Substitutions in an antibody Fv modelled against UPF0248 protein CO114_00780

The target is UPF0248 protein CO114_00780, from unclassified Euryarchaeota.

Target sequence: MPTAKEVLNKIKWSKDIKKAEIWYLHRGAPNNTIVISGNDIVSLHHSFMELEGETMIPYHRLLKIFYDGKLVWERR

Starting Fv, with each chain numbered sequentially: VH: EVQLVQSGAEVKKPGSSVKVSCKASGGSFSIQAHNWVRQAPGQGLEWMGGILSAVGYTNYAQKFQGRVTITADESTSTAYMELSSLRSEDTAVYFCARLGIVSPEYSGIWGQGTMVTVSS VL: QSVLTQPPSASGTPGLRVTISCSGSSSNLRRWLVNWYQHLPGTAPKLLIHSDDDRPSGVPDRFSGSKSGTSASLAISGLQSEDEADYYCAAFKLSLLLGVFGGGTKLTVL

In silico complex, binder last:
Amino acid sequence: MPTAKEVLNKIKWSKDIKKAEIWYLHRGAPNNTIVISGNDIVSLHHSFMELEGETMIPYHRLLKIFYDGKLVWERR
Amino acid sequence: EVQLVQSGAEVKKPGSSVKVSCKASGGSFSIQAHNWVRQAPGQGLEWMGGILSAVGYTNYAQKFQGRVTITADESTSTAYMELSSLRSEDTAVYFCARLGIVSPEYSGIWGQGTMVTVSS
Amino acid sequence: QSVLTQPPSASGTPGLRVTISCSGSSSNLRRWLVNWYQHLPGTAPKLLIHSDDDRPSGVPDRFSGSKSGTSASLAISGLQSEDEADYYCAAFKLSLLLGVFGGGTKLTVL
């Protein structure tokens, strides 16, 4: 099973990051979840993804990744 | 194939409310954002709001805040839009649609539209 | 609070190319994804372009989209009389569950 980081990097470098949808854990959001598009990702770092506004989301907070509407990764 | 089927046309009096339904066929209802867009005669398309029921999130255009309520019933795969305190300016065709960029090949799926006429 | 500005009308000659512009603020349009819709009165709008430049299956390749900075553009080459319609740009931000439509452009084919 590939990691969330490996899946995101494959989408970024081999596919189209604009077609990705990422769900991640955020205390205080409805159902503690925020949903973003891959177009919101400024950069993928070793331990976290960087979003606009200098927001850093560690990969261990990721819940689901969809590509082109299909689930391609999910936290166990 | 996914389809969005809306409830039938309605004629309403000023000051009343209308609730339009939008039933989705096919799976994955809760993880897809369902949006409401209207078009009044002679005017353009106007986004009203949307719901993403898997995460319990809703949002509304500022113009409709306080008058519009968007809900979903996951067990029947149906989204609803209720607009209260109707005025003649609310006469329009109301569409439900899946408009998000990460909707899959289903992006751009629209219901057939529901004509709501507000008259005395 | 985003506003998308389109020219209210455009015209083109059969067989030639026409473009329709859509402008907004750079912070919105840069990170928000832009769709284009064709709308014929009495019907539901039809998706032509999603995610700035991606053409769904079934849409003729004479339709194309692009985005640069604060501006997005729909191009129609090989213009046909049935392309006479209203065209809308729209932008969406999924993390906000927020959408906005441009004012629309009425295209006349002369």
């Amino acid at each position: 099973m590939p990691t969330a980081k490996e899946v995101l990097n494959k989408i970024k470098w081999s596919k189209d990051i604009k077609k990705a949808e990422i769900w991640y854990l955020h205390r205080g959001a409805p159902n503690n979840t925020i949903v973003i598009s891959g177009n919101d990702i400024v950069s993928l770092h070793h331990s976290f993804m960087e979003l606009e506004g200098e927001t850093m989301i560690p990969y261990h907070r990721l819940l689901k990744i969809f590509y082109d509407g299909k689930l391609v990764w999910e936290r166990r | 194939e996914v389809q969005l089927v809306q409830s039938g046309a309605e004629v309403k009096k000023p000051g009343s409310s209308v609730k339009v339904s939008c039933k989705a066929s096919g799976g994955s209802f809760s993880i897809q954002a369902h949006n409401w867009v209207r078009q009044a005669p002679g005017q353009g398309l106007e986004w009203m709001g949307g719901i993403l029921s898997a995460v319990g999130y809703t949002n509304y255009a500022q113009k409709f805040q306080g008058r519009v309520t968007i809900t979903a019933d996951e067990s029947t795969s149906t989204a609803y839009m209720e607009l209260s305190s109707l005025r003649s300016e609310d006469t329009a065709v109301y569409f439900c649609a899946r408009l998000g960029i990460v909707s899959p090949e289903y992006s751009g799926i629209w219901g057939q539209g529901t004509m709501v006429t507000v008259s005395s | 609070q985003s506003v998308l500005t389109q020219p209210p009308s455009a015209s083109g000659t059969p067989g030639l190319r026409v473009t329709i512009s859509c402008s907004g603020s750079s912070s919105n349009l840069r990170r928000w994804l832009v769709n284009w819709y064709q709308h014929l009165p009495g019907t539901a709008p039809k998706l032509l372009i999603h995610s700035d430049d991606d053409r769904p299956s079934g849409v003729p390749d004479r339709f194309s989209g692009s985005k640069s900075g604060t501006s997005a553009s729909l191009a129609i080459s090989g213009l046909q009389s049935e392309d006479e319609a209203d065209y809308y740009c729209a932008a969406f931000k999924l993390s906000l569950l927020l959408g906005v439509f441009g004012g629309g452009t009425k295209l006349t084919v002369l």

Every structure and effect described here comes from comparing computer predictions of the interface, and none is measured.

1. Heavy I31R and heavy S103E go in together, and the modelled interaction gets stronger. In CDR-H1, heavy I31 rests against target W23 and F66. Arginine keeps that packing and adds a salt bridge to target E21. In CDR-H3, heavy E103 only grazes target G69, while heavy P104 settles against target D68. Heavy A54 loses its backbone hydrogen bond to target N31, and light D54 its salt bridge to target K19. Arginine, with its long stem and charged tip, plausibly suits aromatic rings beside an acid, though the pair does not separate the two effects. This variant becomes the template, the best design so far, on which later variants are built.

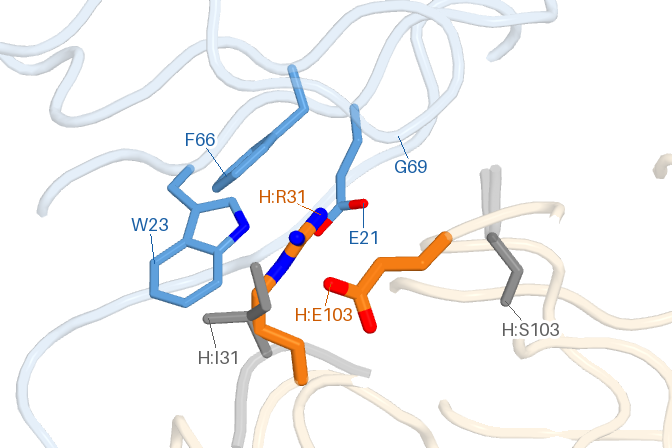
Heavy I31R and S103E near target E21, W23, F66 and G69, with old side chains gray, new ones orange and target residues blue. Dashes in these pictures mark polar contacts in a single prediction; the text goes by what most predictions agree on, which may be fewer bonds.

2. Light L33W with light K93S is expected to hurt. In CDR-L1, the leucine lies against target K18 and N39, whereas tryptophan hydrogen-bonds to the backbone of target K18 and leans on target S37. In CDR-L3, the lysine forms salt bridges with target D40 and E52, and serine finds no lasting partner. Light R31 also loses a backbone hydrogen bond to target N39. Removing a positive charge from this acidic patch may outweigh the gains, including a restored bridge from light D54 to target K19, but the tryptophan could also be responsible. Neither substitution is kept.

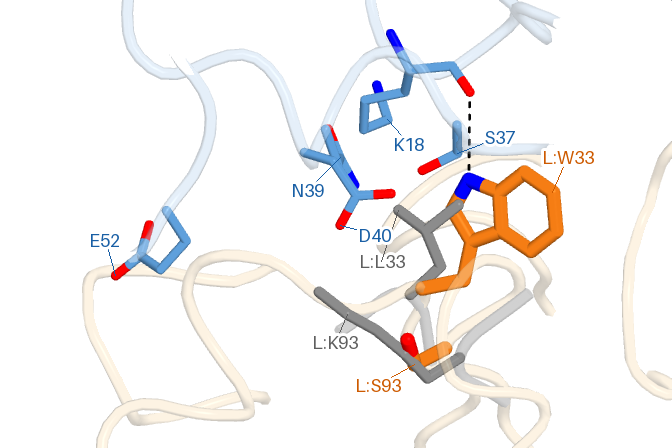
Light L33W and K93S with target K18, S37, N39, D40 and E52.

3. Light D54S leaves the modelled interaction essentially unchanged. In the template, this CDR-L2 aspartate sits near target D16, a like charge, and serine makes no steady contact. Relieving a repulsion might seem useful, so the flat result suggests that this one costs little. The template keeps its aspartate.

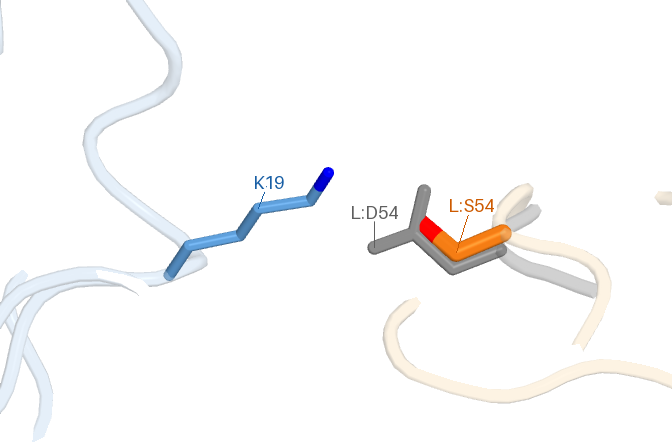
Light D54S shown with target K19.

4. Heavy R31S combined with heavy E103S is strongly disfavored by the calculation. Serine at heavy 31 gives up both the salt bridge to target E21 and the packing against target W23 and F66. Heavy 103 only brushes target G69 with either side chain, and heavy P104 loses contact with target D68. The contacts point to the missing arginine as the likelier cause, although both positions change at once. The template stands.

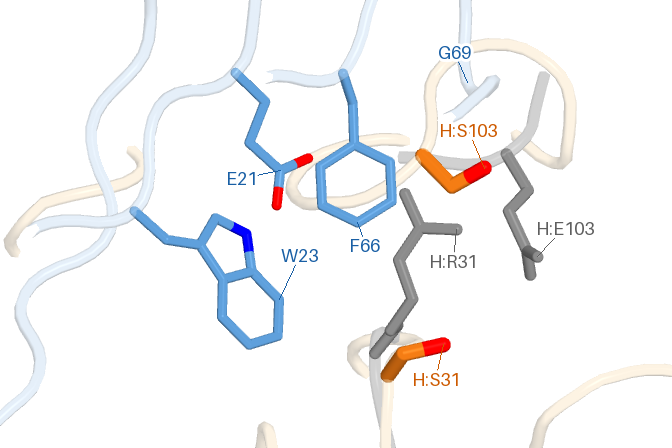
Heavy R31S and E103S beside target E21, W23, F66 and G69.

5. Heavy G56S together with light L96T is computed to be favorable. Heavy 56, in CDR-H2, skims target P30 and N31 as either glycine or serine. Light 96, in CDR-L3, has no stable target contact before or after. Elsewhere, light R31 loses a hydrogen bond to the backbone of target N39. These contacts do not explain the gain, and neither substitution can be credited alone. Both enter the template.

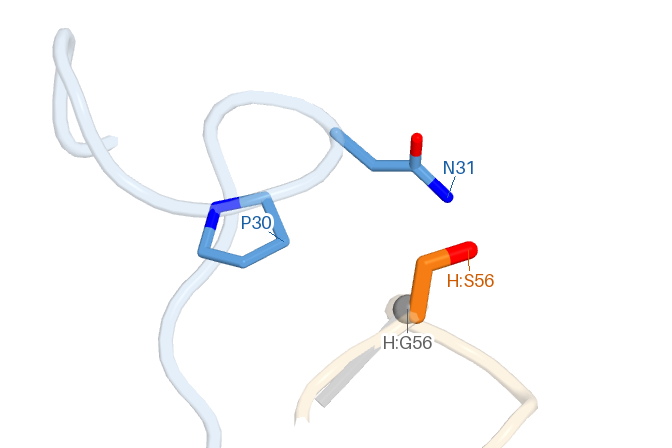
Heavy G56S next to target P30 and N31.

6. With heavy V102F and light R30I, the modelled interaction gets weaker. The CDR-H3 valine scarcely reaches target E21 and G69, while phenylalanine presses against target E21 and F66. At the same time, heavy R31 loses its salt bridge to target E21. In CDR-L1, light 30 gives up a faint contact with target N39. One reading is that the ring crowds an acid better served by a charged partner, so added packing need not be a gain. The light substitution may contribute too, and both are dropped.

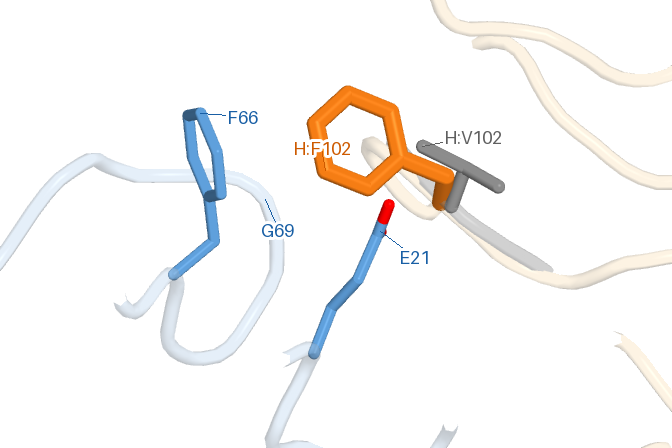
Heavy V102F among target E21, F66 and G69.

7. Heavy P104L is disfavored by the calculation. The CDR-H3 proline sits against target D68, which leucine hardly touches despite being larger. Heavy R31 picks up packing against target W23, but this does not compensate. Proline restricts the backbone, so it may hold the loop in a shape that meets the target, and it stays in the template.

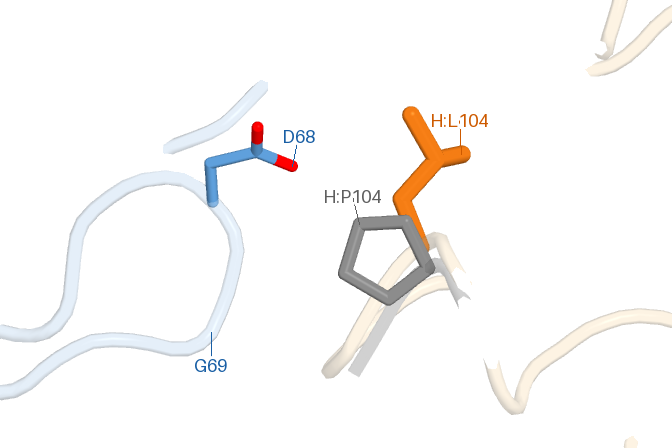
Heavy P104L near target D68 and G69.

8. Light R30T and light L94F are expected to hurt considerably. Threonine loses the arginine's slight contact with target N39, and in CDR-L3 phenylalanine lies against target V35 as leucine does. More changes around them: light K93 loses its salt bridge to target D40, heavy Y57 leaves target P30, and heavy R31 loses a hydrogen bond to the backbone of target G69. New hydrogen bonds, from heavy V102 to target G69 and from light S95 to target D40, do not make up for this. The bulkier ring may shift how both chains sit, though its effect is not isolated. The variant is set aside.

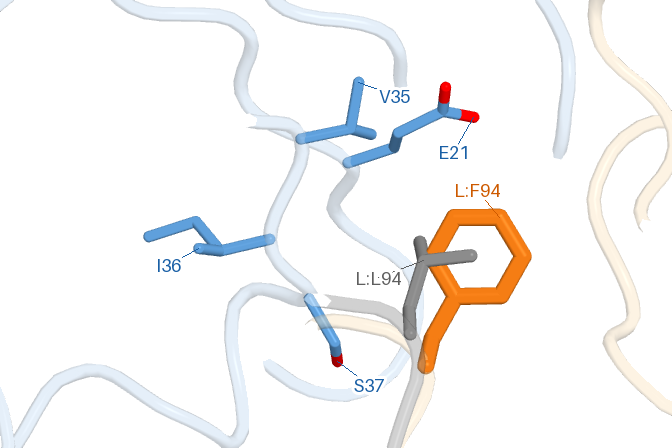
Light L94F with target E21, V35, I36 and S37.

9. Heavy S56F plus heavy V102I is computed to be about neutral. Phenylalanine turns a glancing contact with target N31 into packing, while isoleucine remains at the fringe of target E21, D68 and G69. Extra hydrophobic bulk seems to offer little beside these mostly polar residues, unless the two effects cancel. The template is unchanged.

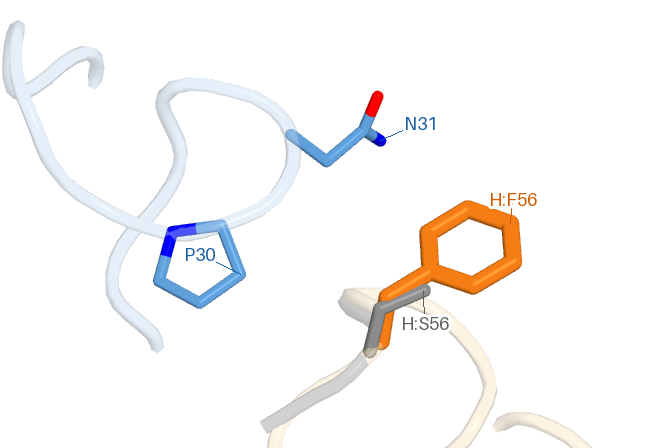
Heavy S56F beside target P30 and N31.

10. Heavy V55T makes the modelled interaction much weaker. This CDR-H2 valine contacts target T33 and V35, both strand residues, and threonine retains only the contact with T33. The two side chains have nearly the same shape, with a hydroxyl in place of a methyl. The large penalty therefore suggests that nonpolar contact with target V35 matters. Valine is retained.

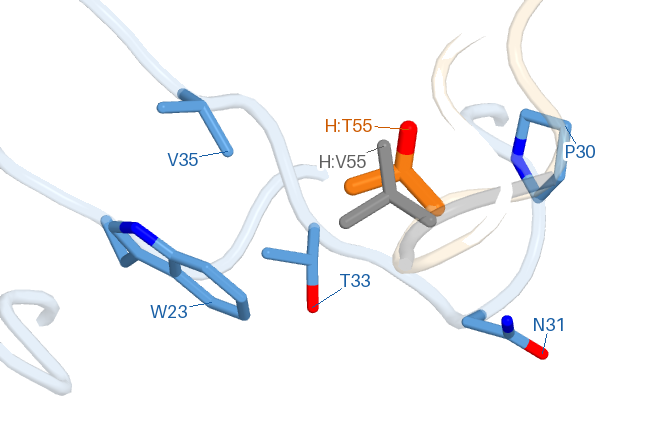
Heavy V55T with target W23, P30, N31, T33 and V35.

11. Heavy R31L is computed to be highly unfavorable. In the template, arginine pairs with target E21, lies against target F66 and hydrogen-bonds to the backbone of target G69. Leucine offers only packing against target W23. Other contacts rearrange: heavy I101 and V102 gain packing, while heavy L52, heavy P104 and light L33 lose some. This single substitution isolates heavy 31 and suggests that a hydrophobic side chain cannot replace arginine's polar interactions. The template keeps arginine.

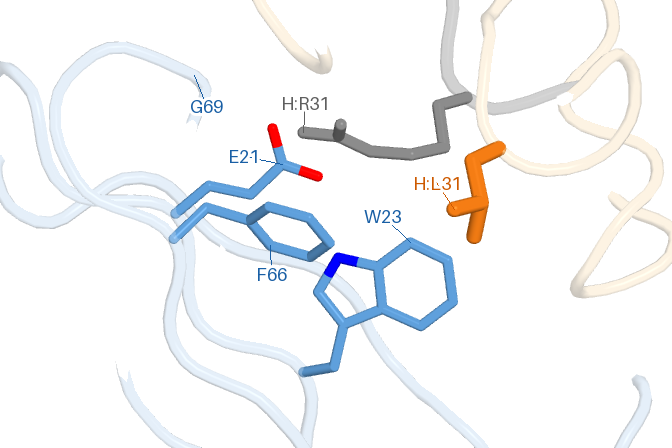
Heavy R31L among target E21, W23, F66 and G69.

12. Heavy R31D is heavily disfavored by the calculation. The prediction gives no reliable placement for this variant, so its new contacts cannot be described. Aspartate is short and negative, and it would presumably forfeit arginine's interactions with target E21, F66 and G69 while bringing a like charge toward E21. It is not carried forward.

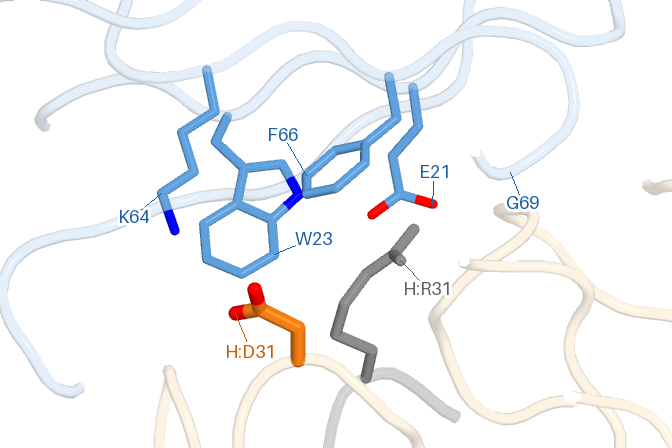
Heavy R31D with target E21, W23, K64, F66 and G69.

13. Heavy V55K is expected to hurt a great deal. Lysine touches target W23 and T33 but lacks valine's contact with target V35, and neighboring heavy A54 comes away from target W23. Threonine and lysine differ in size and charge, yet both lose target V35 and both fare poorly. That supports the inference that a compact nonpolar side chain fits here. The template stays as it is.

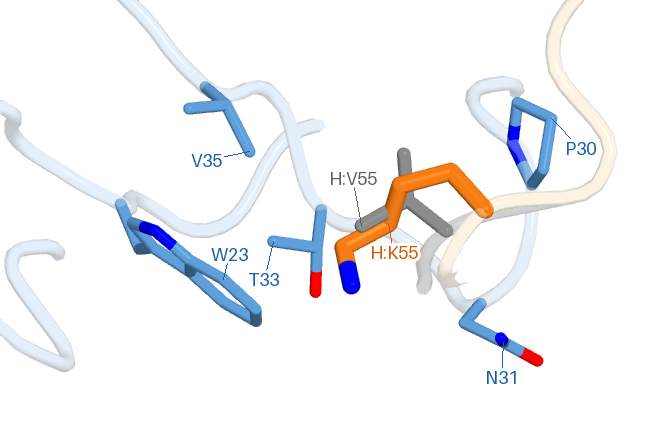
Heavy V55K near target W23, P30, N31, T33 and V35.

14. Heavy V102S is favored by the calculation. Where valine only brushes target E21 and G69, serine forms a hydrogen bond to E21. Light L94 also gains packing against target E21, and light R31 recovers its hydrogen bond to the backbone of target N39. A small hydroxyl side chain can apparently share the acid with heavy R31, whose salt bridge survives here but is lost in the variant with heavy F102. Serine joins the template.

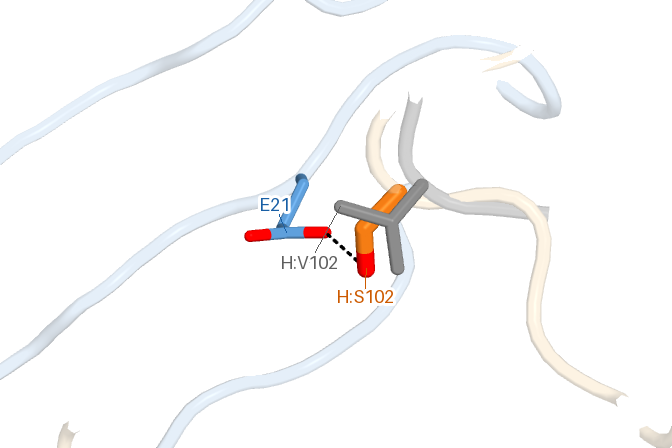
Heavy V102S beside target E21.

15. Heavy R31I and heavy S102V restore the starting residues at these positions, and the modelled interaction gets far weaker. Isoleucine lies against target W23 and F66, and valine against target F66. The salt bridge and hydrogen bond to target E21 disappear, as does the hydrogen bond to the backbone of target G69. Heavy L52 also leaves target V35, and heavy P104 leaves target D68. In line with the single substitutions at these sites, nonpolar packing seems a poor trade for polar partners around target E21. Neither reversal is adopted.

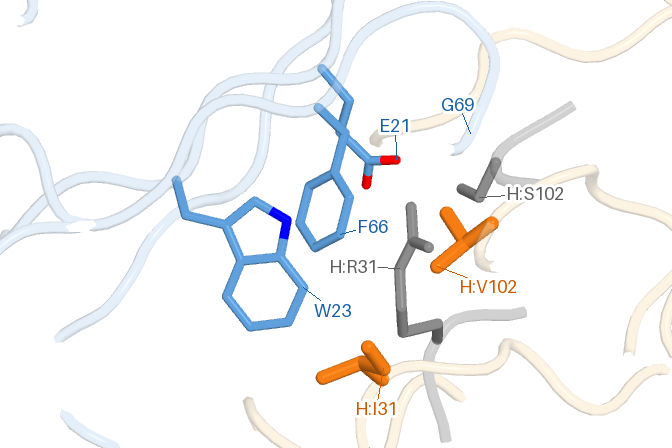
Heavy R31I and S102V with target E21, W23, F66 and G69.

The best design overall is variant 14, which carries heavy I31R, G56S, V102S and S103E, and light L96T. Its interface is predicted with confidence, and its modelled interaction is much stronger than that of the starting Fv.

Final sequence: VH: EVQLVQSGAEVKKPGSSVKVSCKASGGSFSRQAHNWVRQAPGQGLEWMGGILSAVSYTNYAQKFQGRVTITADESTSTAYMELSSLRSEDTAVYFCARLGISEPEYSGIWGQGTMVTVSS VL: QSVLTQPPSASGTPGLRVTISCSGSSSNLRRWLVNWYQHLPGTAPKLLIHSDDDRPSGVPDRFSGSKSGTSASLAISGLQSEDEADYYCAAFKLSTLLGVFGGGTKLTVL

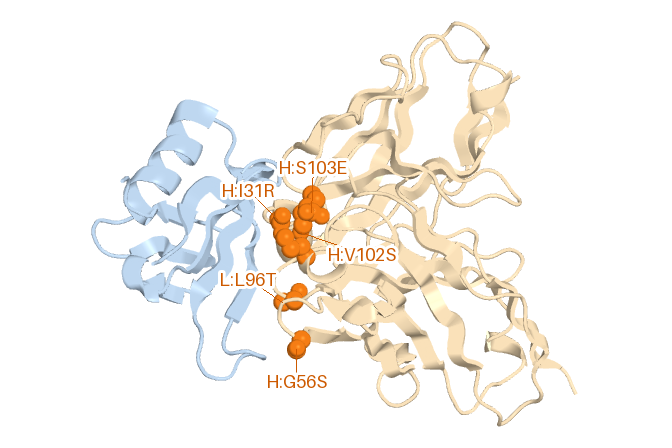
The whole final complex, with the target pale blue, the binder pale orange and side chains that differ from the start as orange spheres.

The predictions favor a binder that gives target E21 polar partners. Arginine at heavy 31 supplies a salt bridge while also reaching target F66 and the backbone of target G69, and serine at heavy 102 adds a hydrogen bond. They also favor nonpolar cover for target V35, most clearly from valine at heavy 55, with heavy L52 and light L94 alongside. Proline is preferred to leucine at heavy 104, against target D68. Light R31 and K93 provide positive charges for target E52 and D40 respectively, although neither is tested alone. Heavy S56 hydrogen-bonds to target N31 in the final model, but its individual contribution is unresolved, as are those of heavy E103 and light T96.

The calculations argue against leucine or aspartate at heavy 31, and against threonine or lysine at heavy 55. Large aromatic residues at heavy 102, light 33 and light 94 call for caution, though each appears only within an unfavorable pair. Added bulk brings no predicted gain at those positions, so judge any new contact together with the salt bridges and hydrogen bonds it may displace.